The target is a winged helix DNA-binding protein, or possibly one domain of it. Its sequence: MSESHNDDVLWIMHMIMHRYRAKQFELLRDGNYDITHMEAKVLSYLGRYPGAVQGDLSRFMERDKAQLARLIKGLRDKSLLTSDPDAVDRRIMRLTLTEAGREVKKIMHLQGQELKKVAIEGLSEEEHQQLLSLVRRVYDNFEQQ

The site is a mostly helical surface, bordered by the target's N-terminal tail and a charged loop. The starting design is a 65-residue minibinder: MLTEEEWRERFRAFAEALLARARRVGPEAERKARAFIEKARDEDELQDLLYTEEGTRLYERLFMN

In silico complex, binder last:
Amino acid sequence: MSESHNDDVLWIMHMIMHRYRAKQFELLRDGNYDITHMEAKVLSYLGRYPGAVQGDLSRFMERDKAQLARLIKGLRDKSLLTSDPDAVDRRIMRLTLTEAGREVKKIMHLQGQELKKVAIEGLSEEEHQQLLSLVRRVYDNFEQQ
Amino acid sequence: MLTEEEWRERFRAFAEALLARARRVGPEAERKARAFIEKARDEDELQDLLYTEEGTRLYERLFMN
């Protein structure tokens, strides 16, 4: 039984994502943004789905209402999002990024693009396309589950 | 839709897996893993500690070598 995962493709993919995220948060801290990984996940979601209701976010984050409320409060305390009543049903609270929240999201996106370039550095175009094709095939095997 | 109990159990399971791996690597790794676990109130905080430079070095020792 192996104690090393060096030959395990899925484990290597897992470690790639760990390093990617760790580097992203290092860059955020260097830029004086104090953002946890769960906070970053919320900011990314709200950037894609502005005005999402808390229920949608709860399902996406796989966190219950109390856990999400604490996370949202932290982001509100940092002035990165607001909650506003829905224009039609004012009992519904919708979450949107502030200008500061949008700026953090933009920085995260730009950092991610740079890290993706670093990740494939030294690969030929052909090697890059082969890697993409192989990873896509692995991904597709899980879609049938 | 994790309940508080399910969330607590998930944290415990993750922490136990980390410690078990660290014990196989050695006593310094075990001490460091235990220190991270003791500092974290839940799985999210533990993951944030593992995303630091020190945490990444530990994680790599446990699982890449």

All structures and binding outcomes here come from computation, not experiment.

At the start, binder helix 3 lies against target His37 and nearby residues, while helix 4 follows the target helix carrying Trp11, Met15 and His18. Helix 1 reaches target Glu3, Arg63 and Gln67. Mutations always refer to the binder, and each variant is built on and compared with the incumbent, the best design so far.

## Variant 1: positions 4, 21 and 53

The variant with p.Glu4Gln, p.Arg21Gly and p.Glu53Pro is predicted to perform better against the target than the starting design. In helix 1, Gln4 only grazes target Asp64, as glutamate did, and Gly21 gives up a hydrogen bond to the backbone of target Glu3. Pro53, in helix 4, brushes target Arg29. Removing a negative charge near target Asp64 may help, but the contacts do not clearly explain the gain. All three mutations carry forward.

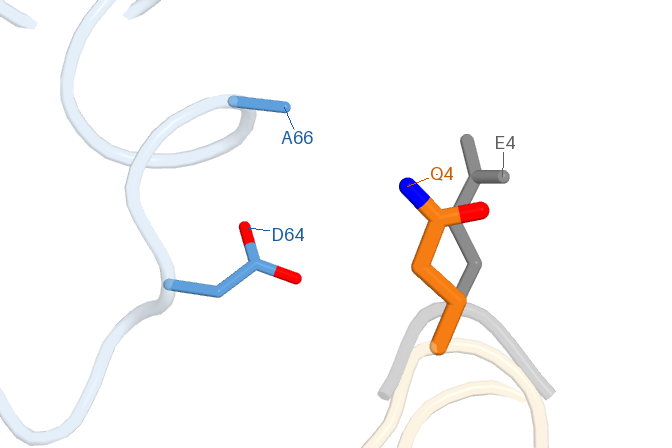
The p.Glu4Gln site beside target Asp64 and Ala66, with the old side chain gray, the new one orange and target residues blue. Only one of the repeated predictions is pictured each time, with dashes for its possible hydrogen bonds; only those that persist from model to model count as bonds in the text.

## Variant 2: positions 2, 48 and 53

With p.Leu2Phe, p.Asp48Lys and p.Pro53Ile, the complex is predicted to form far less readily. No reliable binding arrangement emerges, so the new contacts are unknown. Binder Leu2 and Pro53 were marginal, whereas Asp48, in helix 3, hydrogen-bonded to the backbone and side chain of target His37. Lysine cannot accept hydrogen bonds through its side chain, making it the leading suspect. The incumbent stays.

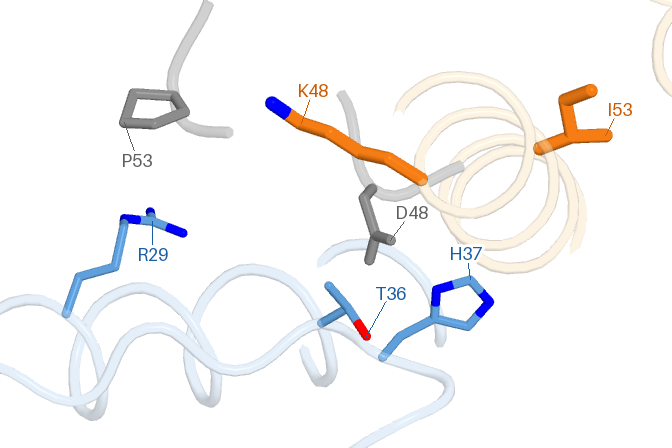
The p.Asp48Lys and p.Pro53Ile mutations laid onto the earlier design's pose, near target Arg29, Thr36 and His37.

## Variant 3: positions 2 and 7

For p.Leu2Ile with p.Trp7Thr, the computed change in binding is an increase. Binder Leu2, in the N-terminal loop, hardly reached target Asp64, but isoleucine rests against target Glu62, Arg63 and Asp64. Binder Thr7 gives up tryptophan's packing against target Arg63, keeps a hydrogen bond to Gln67 and adds one to Asp64. A small hydroxyl side chain seems to suit this polar patch, though either mutation could supply the gain. Both are kept.

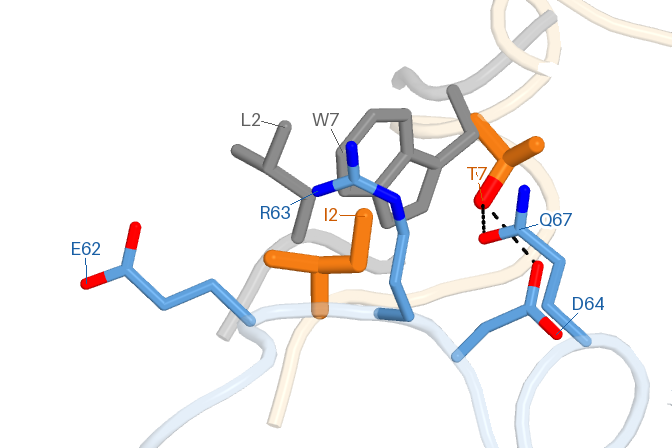
The p.Trp7Thr and p.Leu2Ile sites with target Glu62, Arg63, Asp64 and Gln67.

## Variant 4: positions 44 and 48

The pair p.Asp44Leu and p.Asp48Lys is predicted to be strongly affinity-reducing. In helix 3, Leu44 lies against target Met38, Arg63, Gln67 and Leu71 but loses aspartate's salt bridge to Arg63. Binder Lys48 pairs with target Asp34 and abandons His37. The new contacts apparently cannot replace the polar network of the two aspartates, which remain in the incumbent.

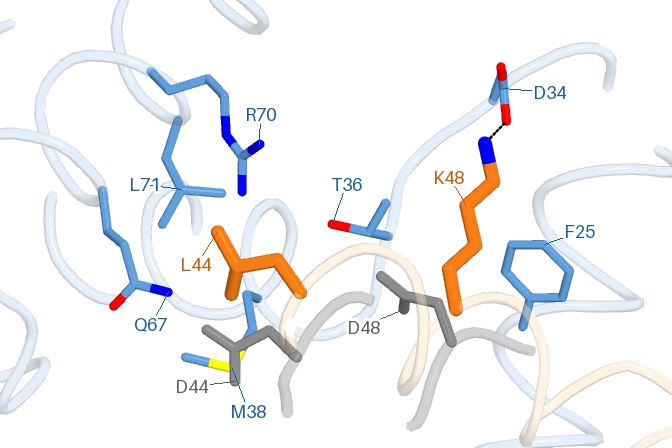
The p.Asp44Leu and p.Asp48Lys sites among target Phe25, Asp34, Thr36, Met38, Gln67 and Leu71.

## Variant 5: positions 44 and 51

Combining p.Asp44Leu with p.Tyr51His is likely a large setback. The complex cannot be modelled with confidence, so only the old contacts offer clues. Leucine removes the charge that paired with target Arg63. Histidine shrinks the helix 3 ring that spanned target His18, Arg21, Ala22, Phe25 and His37. Either could matter, and neither is kept.

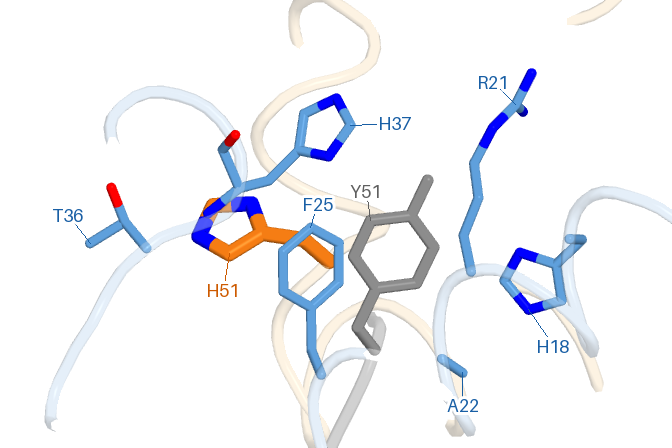
The p.Tyr51His site with target His18, Arg21, Ala22, Phe25, Thr36 and His37.

## Variant 6: positions 47 and 51

The p.Gln47Phe and p.Tyr51Ser variant is predicted to perform far worse than the incumbent. In helix 3, Phe47 retains glutamine's contact with target His37 and adds Arg21. Binder Ser51, however, reaches only target Ala22. The neighbouring ring probably cannot make up for the surface that tyrosine covered. Both mutations are dropped.

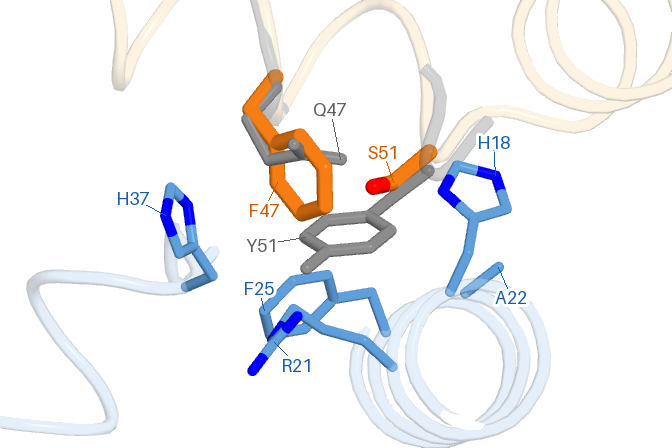
The p.Tyr51Ser and p.Gln47Phe sites with target His18, Arg21, Ala22, Phe25 and His37.

## Variant 7: positions 51 and 53

With p.Tyr51Met and p.Pro53Trp, the complex is expected to form much less readily. Binder Met51 preserves most of tyrosine's packing but misses target His18, against which binder Thr56 also stops packing. Binder Trp53 finds no lasting partner. A flexible hydrophobic chain may be a poor substitute for a broad ring, although losing proline could also contribute. The incumbent stands.

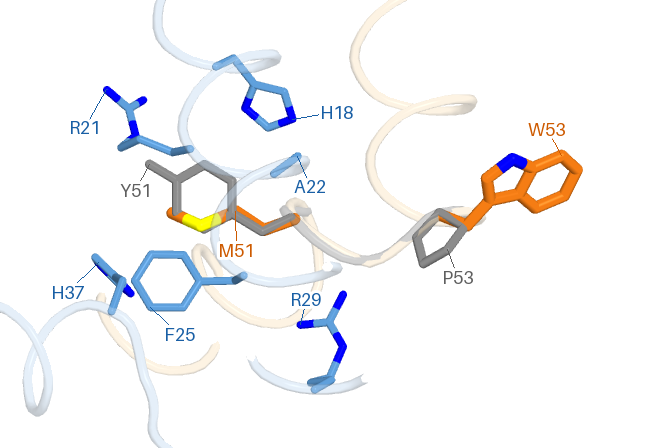
The p.Tyr51Met and p.Pro53Trp sites near target His18, Arg21, Ala22, Phe25, Arg29 and His37.

## Variant 8: positions 63 and 64

Predicted binding increases with p.Phe63Val and p.Met64Phe. At the end of helix 4, Val63 keeps contact with target His5, Trp11 and Met15 and adds a backbone-to-backbone hydrogen bond with His5. Binder Met64 only skimmed target Asn6. Phenylalanine there lies against target His5, Asn6, Ile12 and Met15, and its backbone hydrogen-bonds to Ser4 and Asn6. Moving the ring one position along plausibly lets the target's tail settle against the binder. Both mutations join the incumbent.

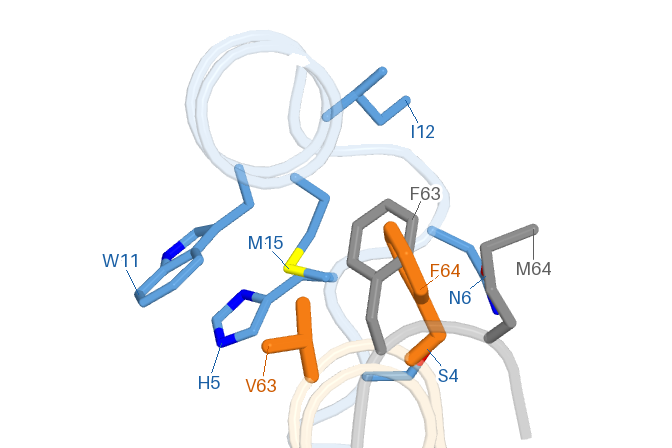
The p.Phe63Val and p.Met64Phe sites with target Ser4, His5, Asn6, Trp11, Ile12 and Met15.

## Variant 9: positions 7 and 24

Together, p.Thr7Ile and p.Arg24Lys are computed to reduce affinity sharply. Binder Ile7 still touches target Gln67 but has no hydroxyl to bond with it or with Asp64, and neighbouring contacts with that target loop fall away. In helix 1, Lys24 loses arginine's packing against target Glu3. Both losses may count, and the variant is set aside.

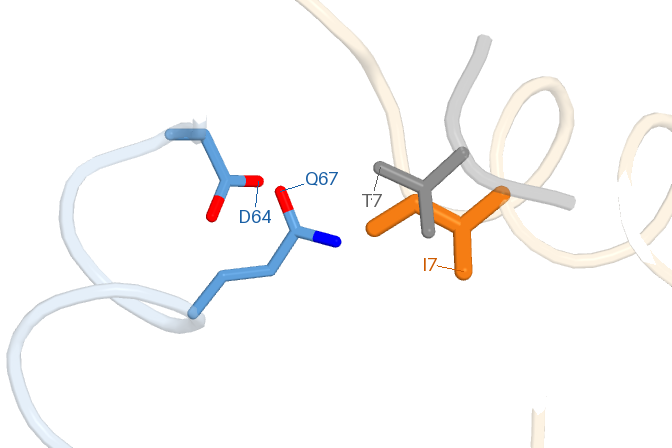
The p.Thr7Ile site beside target Asp64 and Gln67.

## Variant 10: positions 24, 60 and 63

The combination of p.Arg24Lys, p.Glu60Ser and p.Val63Leu is likely a major setback. Binder Lys24 again misses target Glu3. In helix 4, Ser60 trades a salt bridge with target Arg19 for a hydrogen bond and leaves Met15. Binder Leu63 holds target Trp11 and Met15 but loses His5, as does binder Phe64. The losses are too widespread to assign to one mutation, and none is retained.

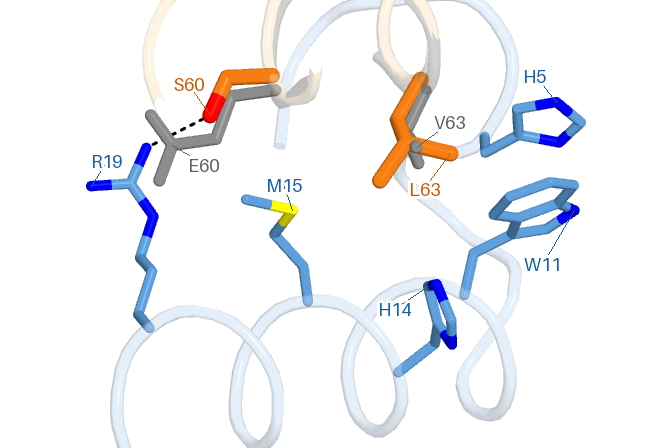
The p.Val63Leu and p.Glu60Ser sites with target His5, Trp11, His14, Met15 and Arg19.

## Variant 11: positions 48, 63 and 64

The variant carrying p.Asp48Trp, p.Val63Ser and p.Phe64Asn is modelled as performing far worse than the incumbent. Binder Trp48 covers target Phe25, Ile35, Thr36 and His37 without aspartate's hydrogen bonds. Binder Ser63 and Asn64 let go of target His5, Ile12 and Met15. This suggests a double mismatch, with bulk at a hydrogen-bonding site and small polar groups on a hydrophobic patch. The incumbent is unchanged.

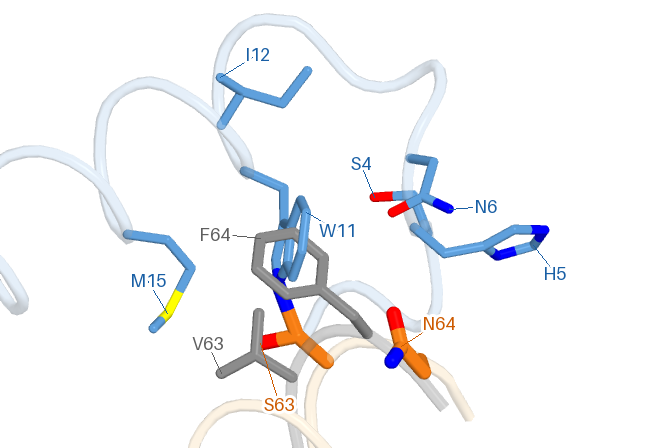
The p.Val63Ser and p.Phe64Asn sites with target Ser4, His5, Asn6, Trp11, Ile12 and Met15.

## Variant 12: positions 7 and 63

With p.Thr7Asn and p.Val63Lys, the modelled complex forms far less readily. Binder Asn7 preserves the hydrogen bonds to target Asp64 and Gln67, though not threonine's packing. Binder Lys63 keeps only target Trp11, and binder Phe64 loses its backbone bonds to the target's tail. Placing a charge on this hydrophobic patch seems the likelier cause, but it is not tested alone. Neither mutation carries forward.

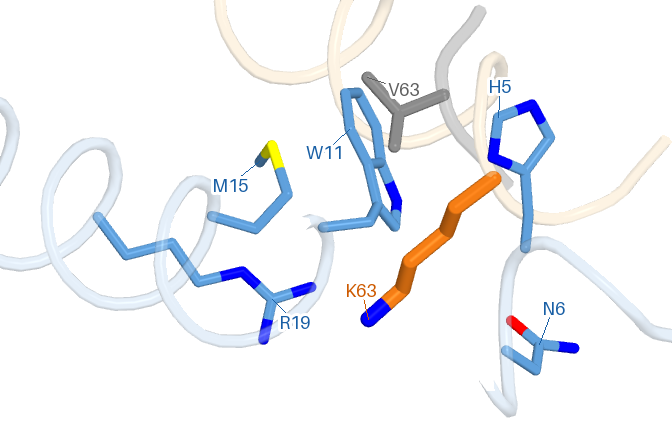
The p.Val63Lys site among target His5, Asn6, Trp11, Met15 and Arg19.

## Variant 13: positions 42 and 63

For p.Asp42Glu with p.Val63Ile, the computed change in binding is a large decrease. Asp42, in a binder loop, hydrogen-bonded to target Gln67 and formed a salt bridge with Arg70. Glutamate holds neither, suggesting that length matters as well as charge. Binder Ile63 retains only target Trp11. Both mutations are discarded.

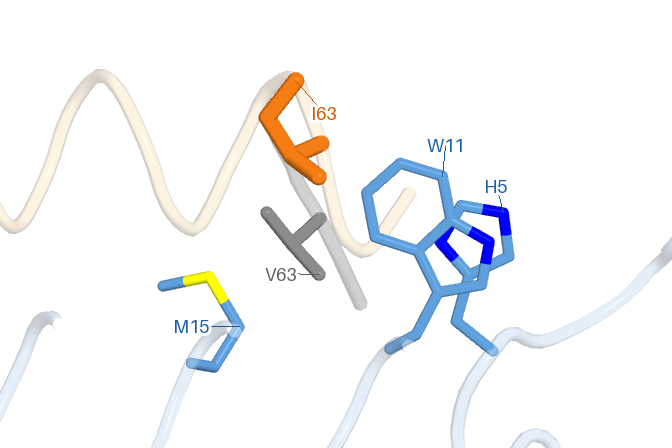
The p.Val63Ile site with target His5, Trp11 and Met15.

## Variant 14: positions 10 and 63

The pair p.Arg10Gln and p.Val63Ile is predicted to be affinity-reducing. This time binder Ile63 keeps all of valine's contacts. In helix 1, Gln10 loses arginine's hydrogen bond to the backbone of target Glu62. That bond may outweigh the cost of placing binder Arg10 near the positive charge of target Arg63, though isoleucine could still contribute. The incumbent stays.

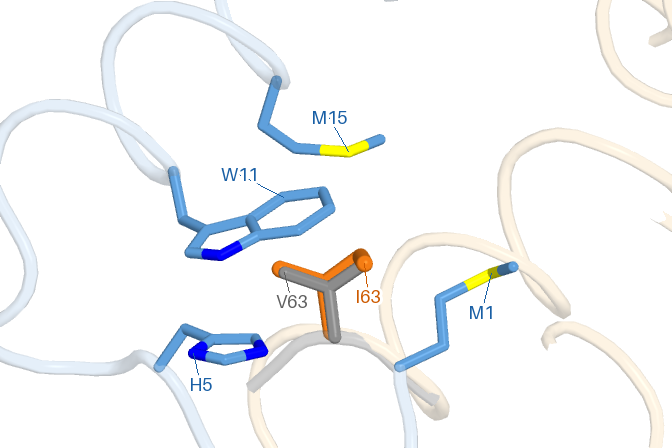
The p.Val63Ile site with target Met1, His5, Trp11 and Met15.

## Variant 15: positions 7 and 59

Pairing p.Thr7Val with p.Tyr59Phe is likely a large step back. Each mutation removes a hydroxyl while roughly preserving shape. Binder Val7 loses the hydrogen bonds to target Asp64 and Gln67. In helix 4, Phe59 still lies against target His14, Met15 and His18 and adds Met1, but loses the bond to His14. Shape alone appears insufficient at one or both positions, and neither mutation is kept.

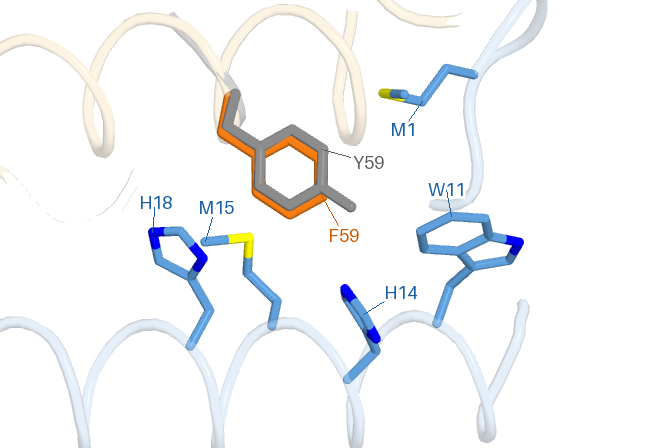
The p.Tyr59Phe site with target Met1, Trp11, His14, Met15 and His18.

## Variant 16: positions 51 and 63

The p.Tyr51Val and p.Val63Ile variant is expected to perform far worse than the incumbent. Binder Val51 touches target Ala22 and Phe25 but falls short of His18, Arg21 and His37, again consistent with a need for tyrosine's reach. Binder Ile63 also loses target His5. The incumbent stands.

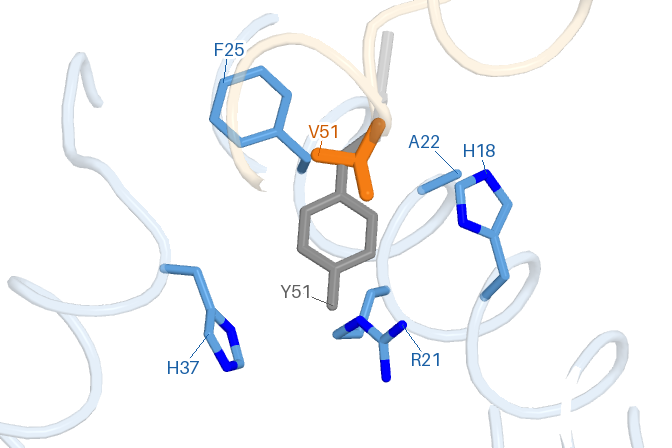
The p.Tyr51Val site with target His18, Arg21, Ala22, Phe25 and His37.

## The overall best design

Variant 8 is the best design, with a confidently modelled interface and far better predicted binding than the start. It carries p.Leu2Ile, p.Glu4Gln, p.Trp7Thr, p.Arg21Gly, p.Glu53Pro, p.Phe63Val and p.Met64Phe. Its sequence: MITQEETRERFRAFAEALLAGARRVGPEAERKARAFIEKARDEDELQDLLYTPEGTRLYERLVFN

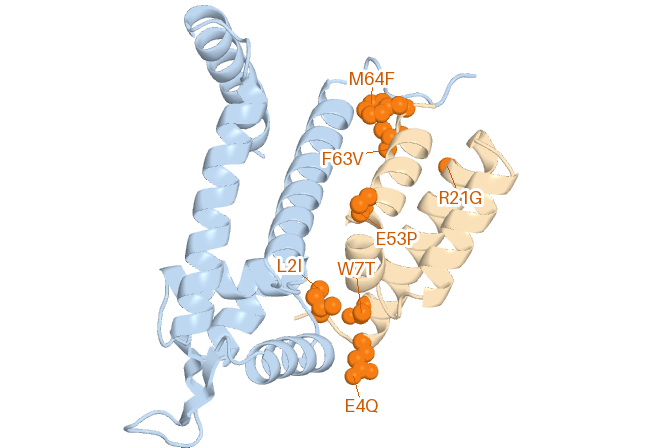
The whole final complex, with the target pale blue, the binder pale orange and side chains that differ from the start as orange spheres.

## What this target wants

Every variant combines mutations, so preferences at single positions are inferences. In binder helix 3 and the preceding loop, the predictions favor the broad ring of Tyr51 between target His18, Phe25 and His37, supported by short acidic side chains. Binder Asp42 serves target Gln67 and Arg70, Asp44 serves target Arg63, and Asp48 serves target His37.

In helix 4, they favor Tyr59 bonded to target His14 and Glu60 paired with target Arg19. A compact Val63 and an aromatic Phe64 then cover the target's Trp11, Ile12 and Met15 patch while their backbones engage its tail. At the binder's N-terminal end, they favor Ile2 for packing, with Thr7 and Arg10 for hydrogen bonds around the target's charged loop.

The predictions argue against smaller or more flexible residues at binder position 51, lysine or hydrophobic bulk in place of the helix 3 aspartates, aliphatic replacements for Thr7, and polar residues at positions 63 and 64. Even conservative swaps deserve caution where they remove a hydroxyl or lengthen a well-placed side chain.